# Fitting a helical minibinder to ribonuclease VapC

This site on the bacterial ribonuclease VapC posed a problem of mixed chemistry: carboxylates and arginines lay close to nonpolar patches. A binder had to cover the nonpolar surface while offering partners to any charged groups it shielded from water. All structures and outcomes here came from computation, not from measurement.

Target sequence: MIVVDASAVVEVILDTPAAERIAKLFFDSGESLHAPHLLDVEVAQVLRRLAATGFVEAGRARGALADLADLQVVRYPHDVLLPRVWELRHNVSAYDAVYVALAETLDAKLLTGDRRLAAAIGHLHVETI

Starting binder, 76 residues: SELQREGVREFFASEEDFDYFLETAAEAKEAELDEAALRETIQDLFDEAAEEKGVDYGSGDLAVFLVMFRNFLKSQ

The predicted pose of the binder on its target:
């Protein structure tokens, strides 16, 4: 099982220069992809910001959002994660903590491009991009 | 564009930090950094921007920042 965050997913759905390498990390192991429902909102906000600032054409951003819906990611509710999110409050934001809490709950690796998030969860449950 | 410039500027605490970003992007293009070196450079800039501004940027903010940096390289 692999938990994925917005930093990793956005590079794949926008086909960045890193997209091919990240897609190999997603799919070559044959492991299922997992995320909290928050992933969808975070990615939508990223695409909204990139379109509003002119870095991504609006039609391309809309297509990338559709590509997110086509990714085979198993999504999870937040409520059962909140006790652990609260325990992590001194280390990471609640937005990041929900990914950490999910990875711990599933005994899964967290695949992230964010070194700050990777450093916060310790070495046992993180794989950096 | 002015819209793109304003979008990038919002990540930084000061004009000096933004100027450093612009210089670093130009240097990265001239040096023709490979993806691993480029990612390290982008992450260093992102971490510095968060520290100087005193904000807790998340993975979504990093995703935006990565796209902006790479786009700026193409425009050089």
């Amino acid at each position: 099982m692999i938990v994925v965050d917005a930093s990793a997913v956005v590079e794949v759905i926008l086909d960045t220069p890193a997209a091919e390498r990240i897609a190999k990390l997603f799919f070559d192991s044959g492991e299922s992809l997992h995320a909290p429902h928050l992933l969808d909102v975070e990615v939508a906000q990223v695409l909204r910001r990139l379109a509003a600032t002119g870095f991504v054409e609006a039609g391309r951003a809309r297509g990338a959002l559709a590509d997110l819906a086509d990714l085979q990611v198993v999504r999870y509710p937040h409520d059962v994660l909140l006790p652990r999110v609260w325990e992590l409050r001194h280390n990471v934001s609640a937005y990041d903590a929900v990914y950490v809490a999910l990875a711990e709950t599933l005994d899964a690796k967290l695949l992230t491009g964010d070194r700050r998030l990777a450093a916060a969860i310790g070495h046992l449950h993180v794989e950096t991009i | 564009s002015e819209l793109q410039r304003e979008g990038v500027r919002e990540f930084f605490a000061s004009e000096e930090d933004f100027d450093y970003f612009l210089e670093t992007a130009a240097e990265a293009k001239e040096a023709e950094l490979d993806e691993a070196a480029l990612r390290e450079t982008i992450q260093d800039l992102f971490d510095e921007a968060a520290e100087e501004k005193g904000v807790d940027y998340g993975s979504g903010d990093l995703a935006v920042f990565l796209v902006m940096f790479r786009n700026f390289l193409k425009s050089q």

Each mutant was made from, and compared with, the best design so far, called the incumbent.

## The nonpolar patch and the arginines

The first mutant combined V8I, A50K and M68I. Binder Val8 and Met68 lay against target Phe55, Met68 also met target Thr53, and binder Ala50 grazed target Arg116. It ranked far worse. Both isoleucines reached Phe55, but Ile68 missed Thr53, and Lys50 only brushed target Asn91. Branching near the backbone may have fitted poorly, though no change was isolated.

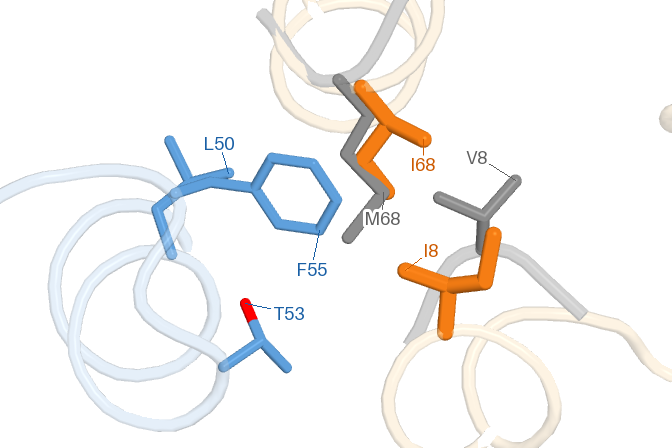
M68I and V8I near target Leu50, Thr53 and Phe55, with old side chains gray, new ones orange and target residues blue. These views use one predicted model apiece and draw its polar contacts as dashes; the text goes by what most predictions agree on, which may be fewer bonds.

E10Y, D44W and D47A replaced three salt-bridging residues: binder Glu10 had paired with target Arg49, Asp44 with target Arg115, and Asp47 with target Arg115 and Arg116. This mutant ranked worse. All those bridges vanished and Trp44 found no stable partner, suggesting that the arginines preferred carboxylates.

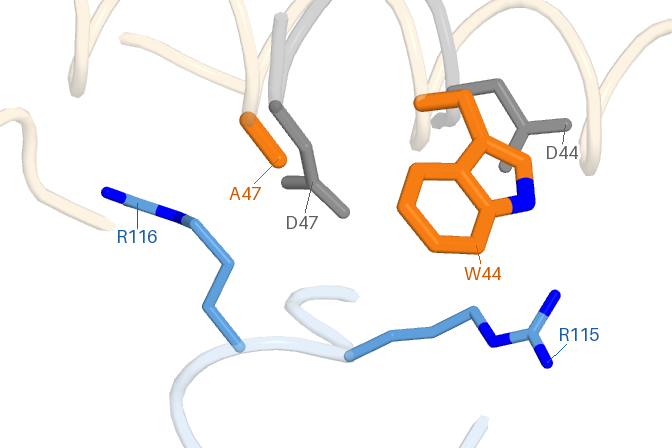
D47A and D44W beside target Arg115 and Arg116.

F11A removed a binder ring that rested on target Arg49, and the design ranked worse. Alanine scarcely reached the arginine, probably leaving its long side chain less covered.

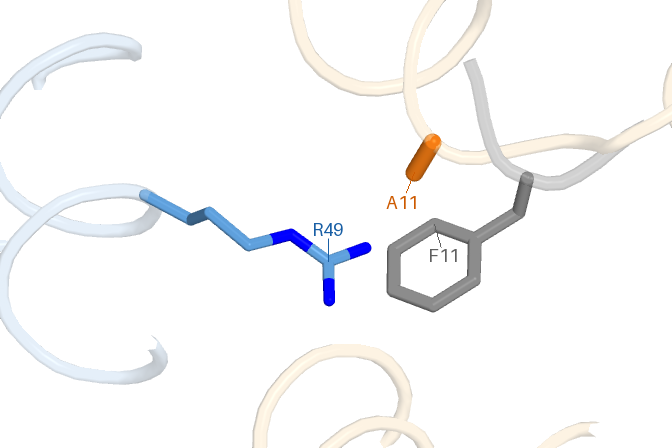
F11A at target Arg49, with the old binder laid onto the new pose.

## Helix 4 and its neighbours

G60A added a methyl group where binder Gly60 had skimmed target Ala6, Glu42 and Val46. The mutant ranked better and became the incumbent. Ala60 settled against Glu42, and binder Ser59 gained hydrogen bonds to target Asp96. The methyl probably filled a small gap, and alanine also favors a helix more than glycine does.

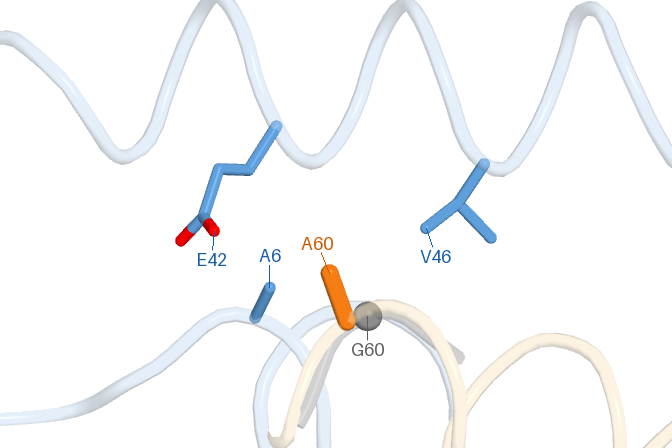
G60A among target Ala6, Glu42 and Val46.

V64Q put a polar side chain where binder Val64 had touched target Val46 and Arg49. The ranking hardly moved, so valine stayed. Gln64 kept Arg49 and exchanged Val46 for target Leu50, apparently an even trade.

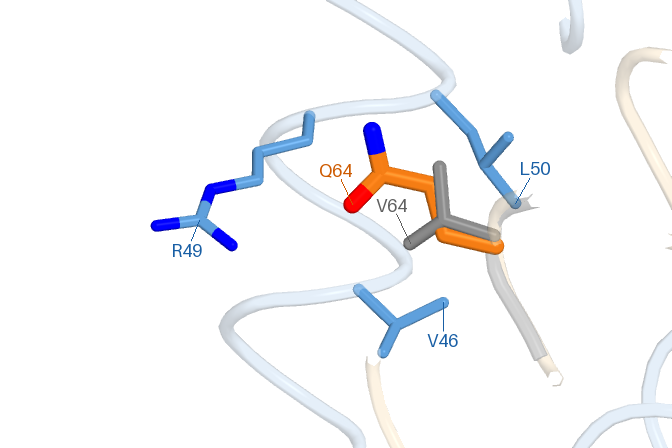
V64Q beside target Val46, Arg49 and Leu50.

A60V enlarged the binder alanine lying against target Glu42. It ranked about the same, and alanine was retained. Valine additionally reached target Gln45 and Val46, but binder Ser59 lost its hydrogen bonds to target Asp96, perhaps cancelling the gain.

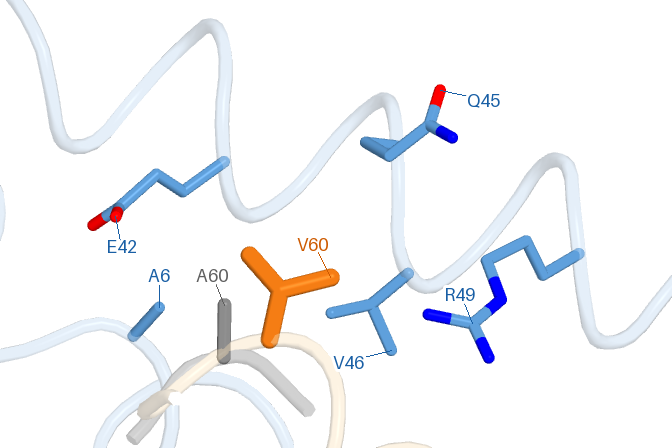
A60V near target Glu42, Gln45 and Val46.

D44R and D47Q replaced the binder aspartates paired with target Arg115, while S59K replaced a serine hydrogen-bonded to target Asp5 and Asp96. Together they ranked far worse. Lys59 formed a salt bridge with Asp96, but the bridges to target Arg115 and Arg116 disappeared, and binder Ala60 left target Glu42. One new ion pair seemingly could not repay those losses.

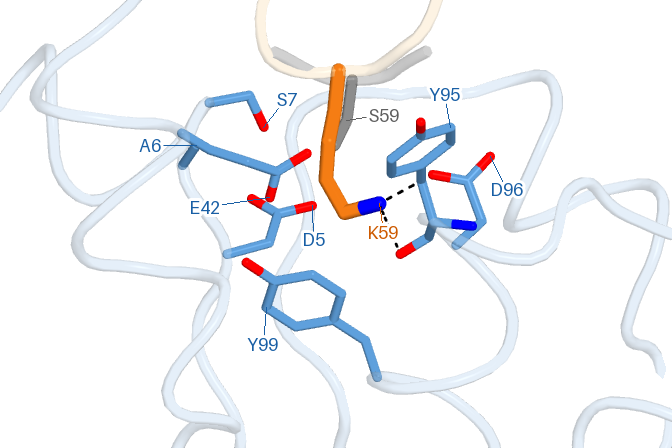
S59K among target Asp5, Asp96 and Tyr99.

F11Y, V64W and M68V came next. Binder Phe11 was then only grazing target Arg49, Val64 touched target Val46 and Arg49, and Met68 spanned target Leu50, Thr53 and Phe55. The result ranked worse. Tyr11 remained marginal, Trp64 traded Val46 for Leu50, and Val68 kept only Phe55. Losing methionine's reach may have contributed.

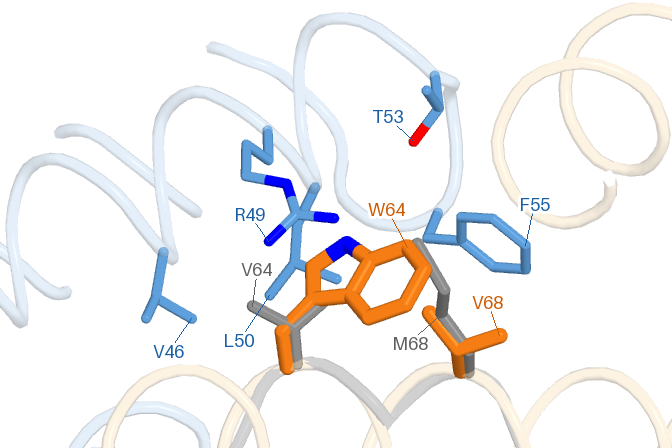
V64W and M68V against target Val46, Arg49, Leu50, Thr53 and Phe55.

## Helix 1 and the surface around target Phe55

V8A trimmed a binder valine in contact with target Phe55. It ranked better and was carried forward alongside G60A. Ala8 hardly touched the ring and no new contact appeared, so the contacts did not explain the gain. Alanine's stronger helical preference was one possibility.

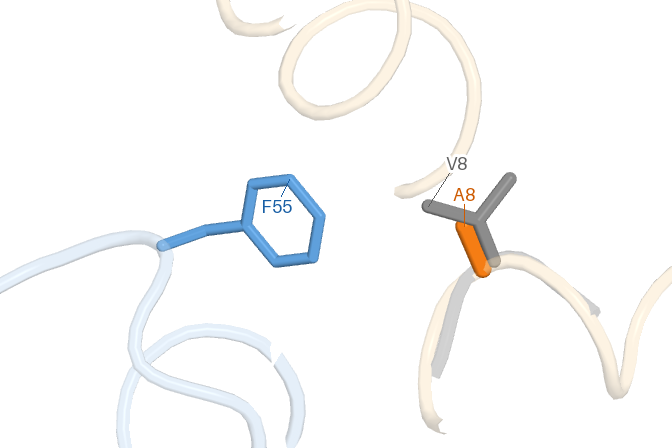
V8A beside target Phe55.

L3Y, Q4L and D44Q were tried together. Binder Leu3 leaned on target Thr53, Gln4 hydrogen-bonded to the backbone of target Gly54, and Asp44 paired with target Arg115. The combination ranked worse. Tyr3 and Leu4 preserved the packing, but that hydrogen bond was gone, as were the salt bridges from binder positions 44 and 47. These polar losses were the likely cost.

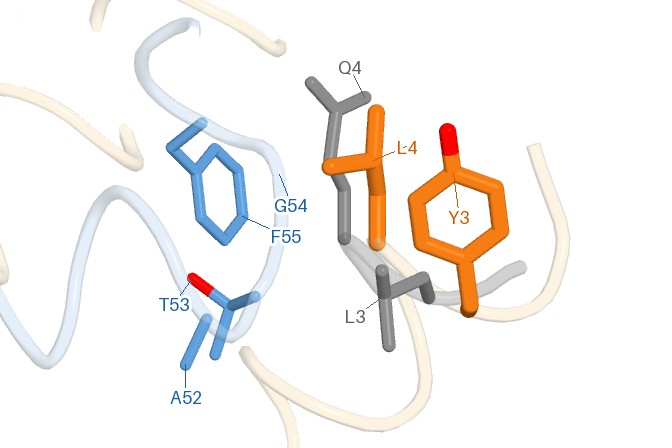
Q4L and L3Y near target Thr53, Gly54 and Phe55.

Q4L alone replaced the same glutamine, which lay against target Gly54 and Phe55. This also ranked worse than the incumbent. Leucine touched both residues but had no amide to bond to the backbone, suggesting that glutamine supplied more than bulk.

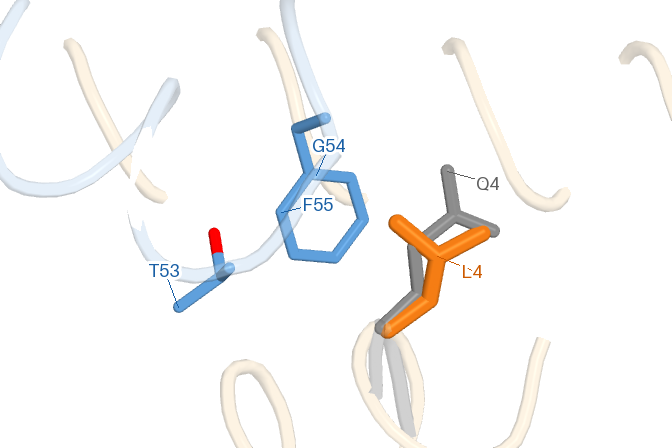
Q4L beside target Thr53, Gly54 and Phe55.

F11Y, V64L and L66K altered binder Phe11 on target Arg49, Val64 on target Val46 and Arg49, and Leu66 on target Glu11. A worse ranking followed. Tyr11 barely met Arg49, although Leu64 added target Leu50. Lys66 paired with Glu11 while binder Arg39 lost that pairing, so the lysine may merely have displaced an existing partner.

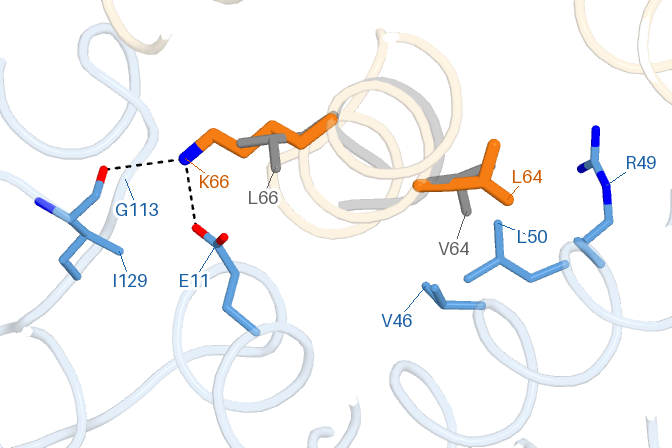
V64L and L66K near target Glu11, Val46, Arg49 and Leu50.

Q4Y, D44Y and N71L replaced binder Gln4 at target Gly54, Asp44 at target Arg115, and Asn71 at target Phe55. This mutant ranked far worse. Tyr4 retained only Phe55, Tyr44 had no lasting contact, and Leu71 made only glancing ones. The more hydrophobic side chains apparently gave up polar bonds without gaining useful packing.

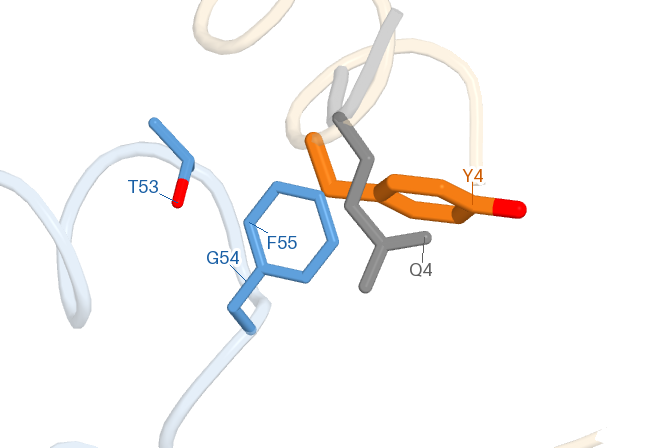
Q4Y near target Thr53, Gly54 and Phe55.

## Around target Asp114 and Glu11

Q43E placed a charge on binder Gln43, which hydrogen-bonded to target Asp114 and the backbone of target Arg115. The change ranked worse. Glu43 kept the backbone bond but sat close to Asp114, where the two carboxylates probably repelled each other.

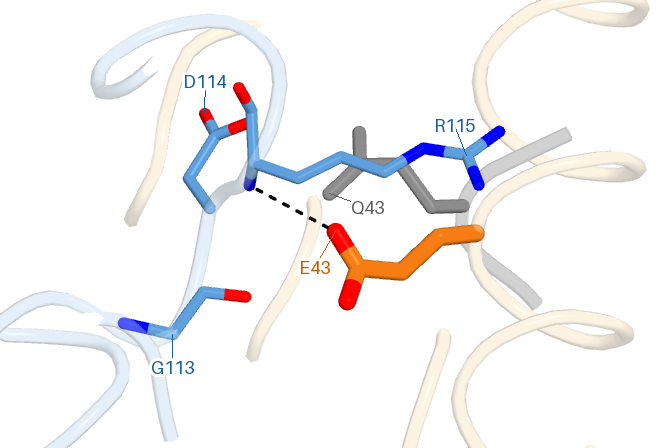
Q43E beside target Gly113, Asp114 and Arg115.

R39M, A63S and N71Y followed. Binder Arg39 bonded to target Glu11 and Ile129, Ala63 nestled among target Ser7, Val10 and Val46, and Asn71 touched target Phe55. The trio ranked far worse. Met39 lost both partners, Ser63 kept only the valines, and Tyr71 stayed on Phe55. Salt bridges to target Arg115 also disappeared. Lost ion pairs and a hydroxyl in nonpolar surroundings were both plausible causes.

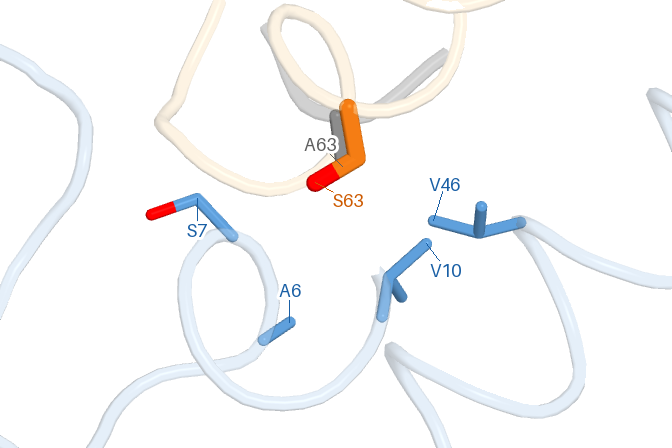
A63S among target Ala6, Ser7, Val10 and Val46.

E48M, L66T and R70Y changed binder Glu48, which had no regular target contact, Leu66, which touched target Glu11, and Arg70, which paired with Glu11 and touched target Pro17. The mutant ranked better, and all three changes entered the incumbent. Met48 still had no partner, Thr66 stayed against Glu11, and Tyr70 lay on target Thr16 and Pro17. Aromatic rings often pack well on proline, which may have helped, but the individual effects were not separated.

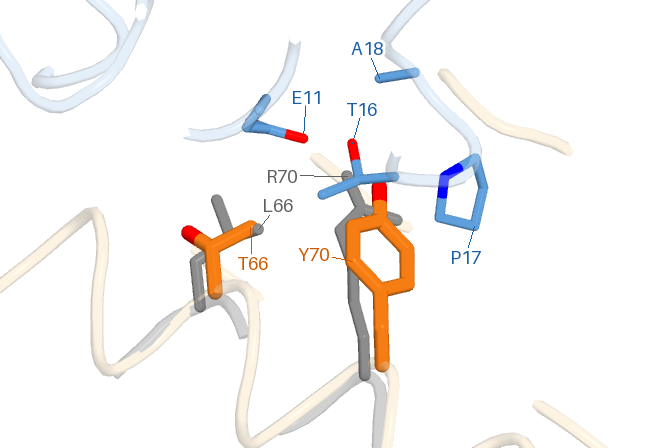
R70Y and L66T near target Glu11, Thr16, Pro17 and Ala18.

Q43E was then repeated on this incumbent, whose Gln43 hydrogen-bonded to the backbones of target Gly113 and Arg115. Here it ranked about the same, and glutamine stayed. Glu43 exchanged those bonds for a salt bridge with Arg115, without the earlier close approach to target Asp114. The effect of this charge thus seemed to depend on its surroundings.

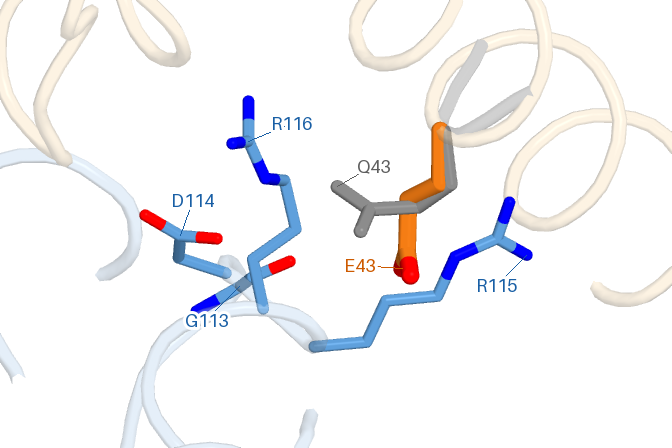
Q43E beside target Gly113, Asp114, Arg115 and Arg116.

## The whole interface

The best design overall carried V8A, E48M, G60A, L66T and R70Y. It ranked far better than the start, and its interface was predicted with confidence.

Final sequence: SELQREGAREFFASEEDFDYFLETAAEAKEAELDEAALRETIQDLFDMAAEEKGVDYGSADLAVFTVMFYNFLKSQ

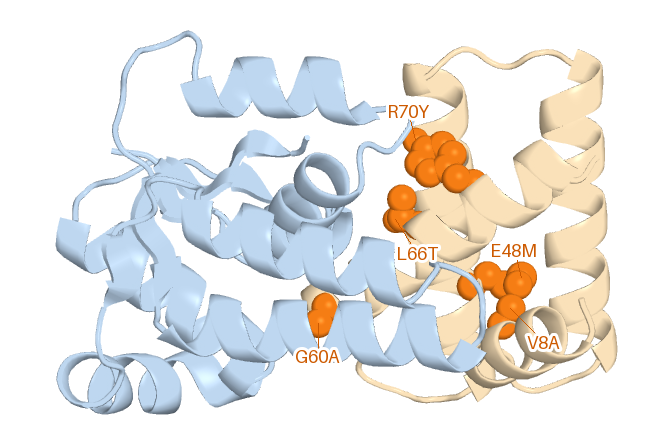
The final complex, with the target pale blue, the binder pale orange and side chains that differ from the start as orange spheres.

Along binder helix 4, the predictions favored compact residues: Ser59 beside target Asp96, Ala60 on target Glu42, and Ala63 against target Val10 and Val46. Valine at binder position 60 and glutamine at 64 were tolerated without benefit. Farther along, they favored flexible Met68 on target Phe55 and, as a set with Met48 and Thr66, aromatic Tyr70 on target Pro17.

On binder helix 1, they favored an amide at position 4 for the backbone of target Gly54, alanine at 8, and phenylalanine at 11 over target Arg49. On helix 3, they favored Arg39 opposite target Glu11, neutral Gln43, and aspartates at 44 and 47 facing target Arg115 and Arg116, although these charged residues were only changed in groups.

The predictions argued against trading these polar bonds for hydrophobic bulk, removing the ring at binder position 11, or placing a carboxylate close to target Asp114.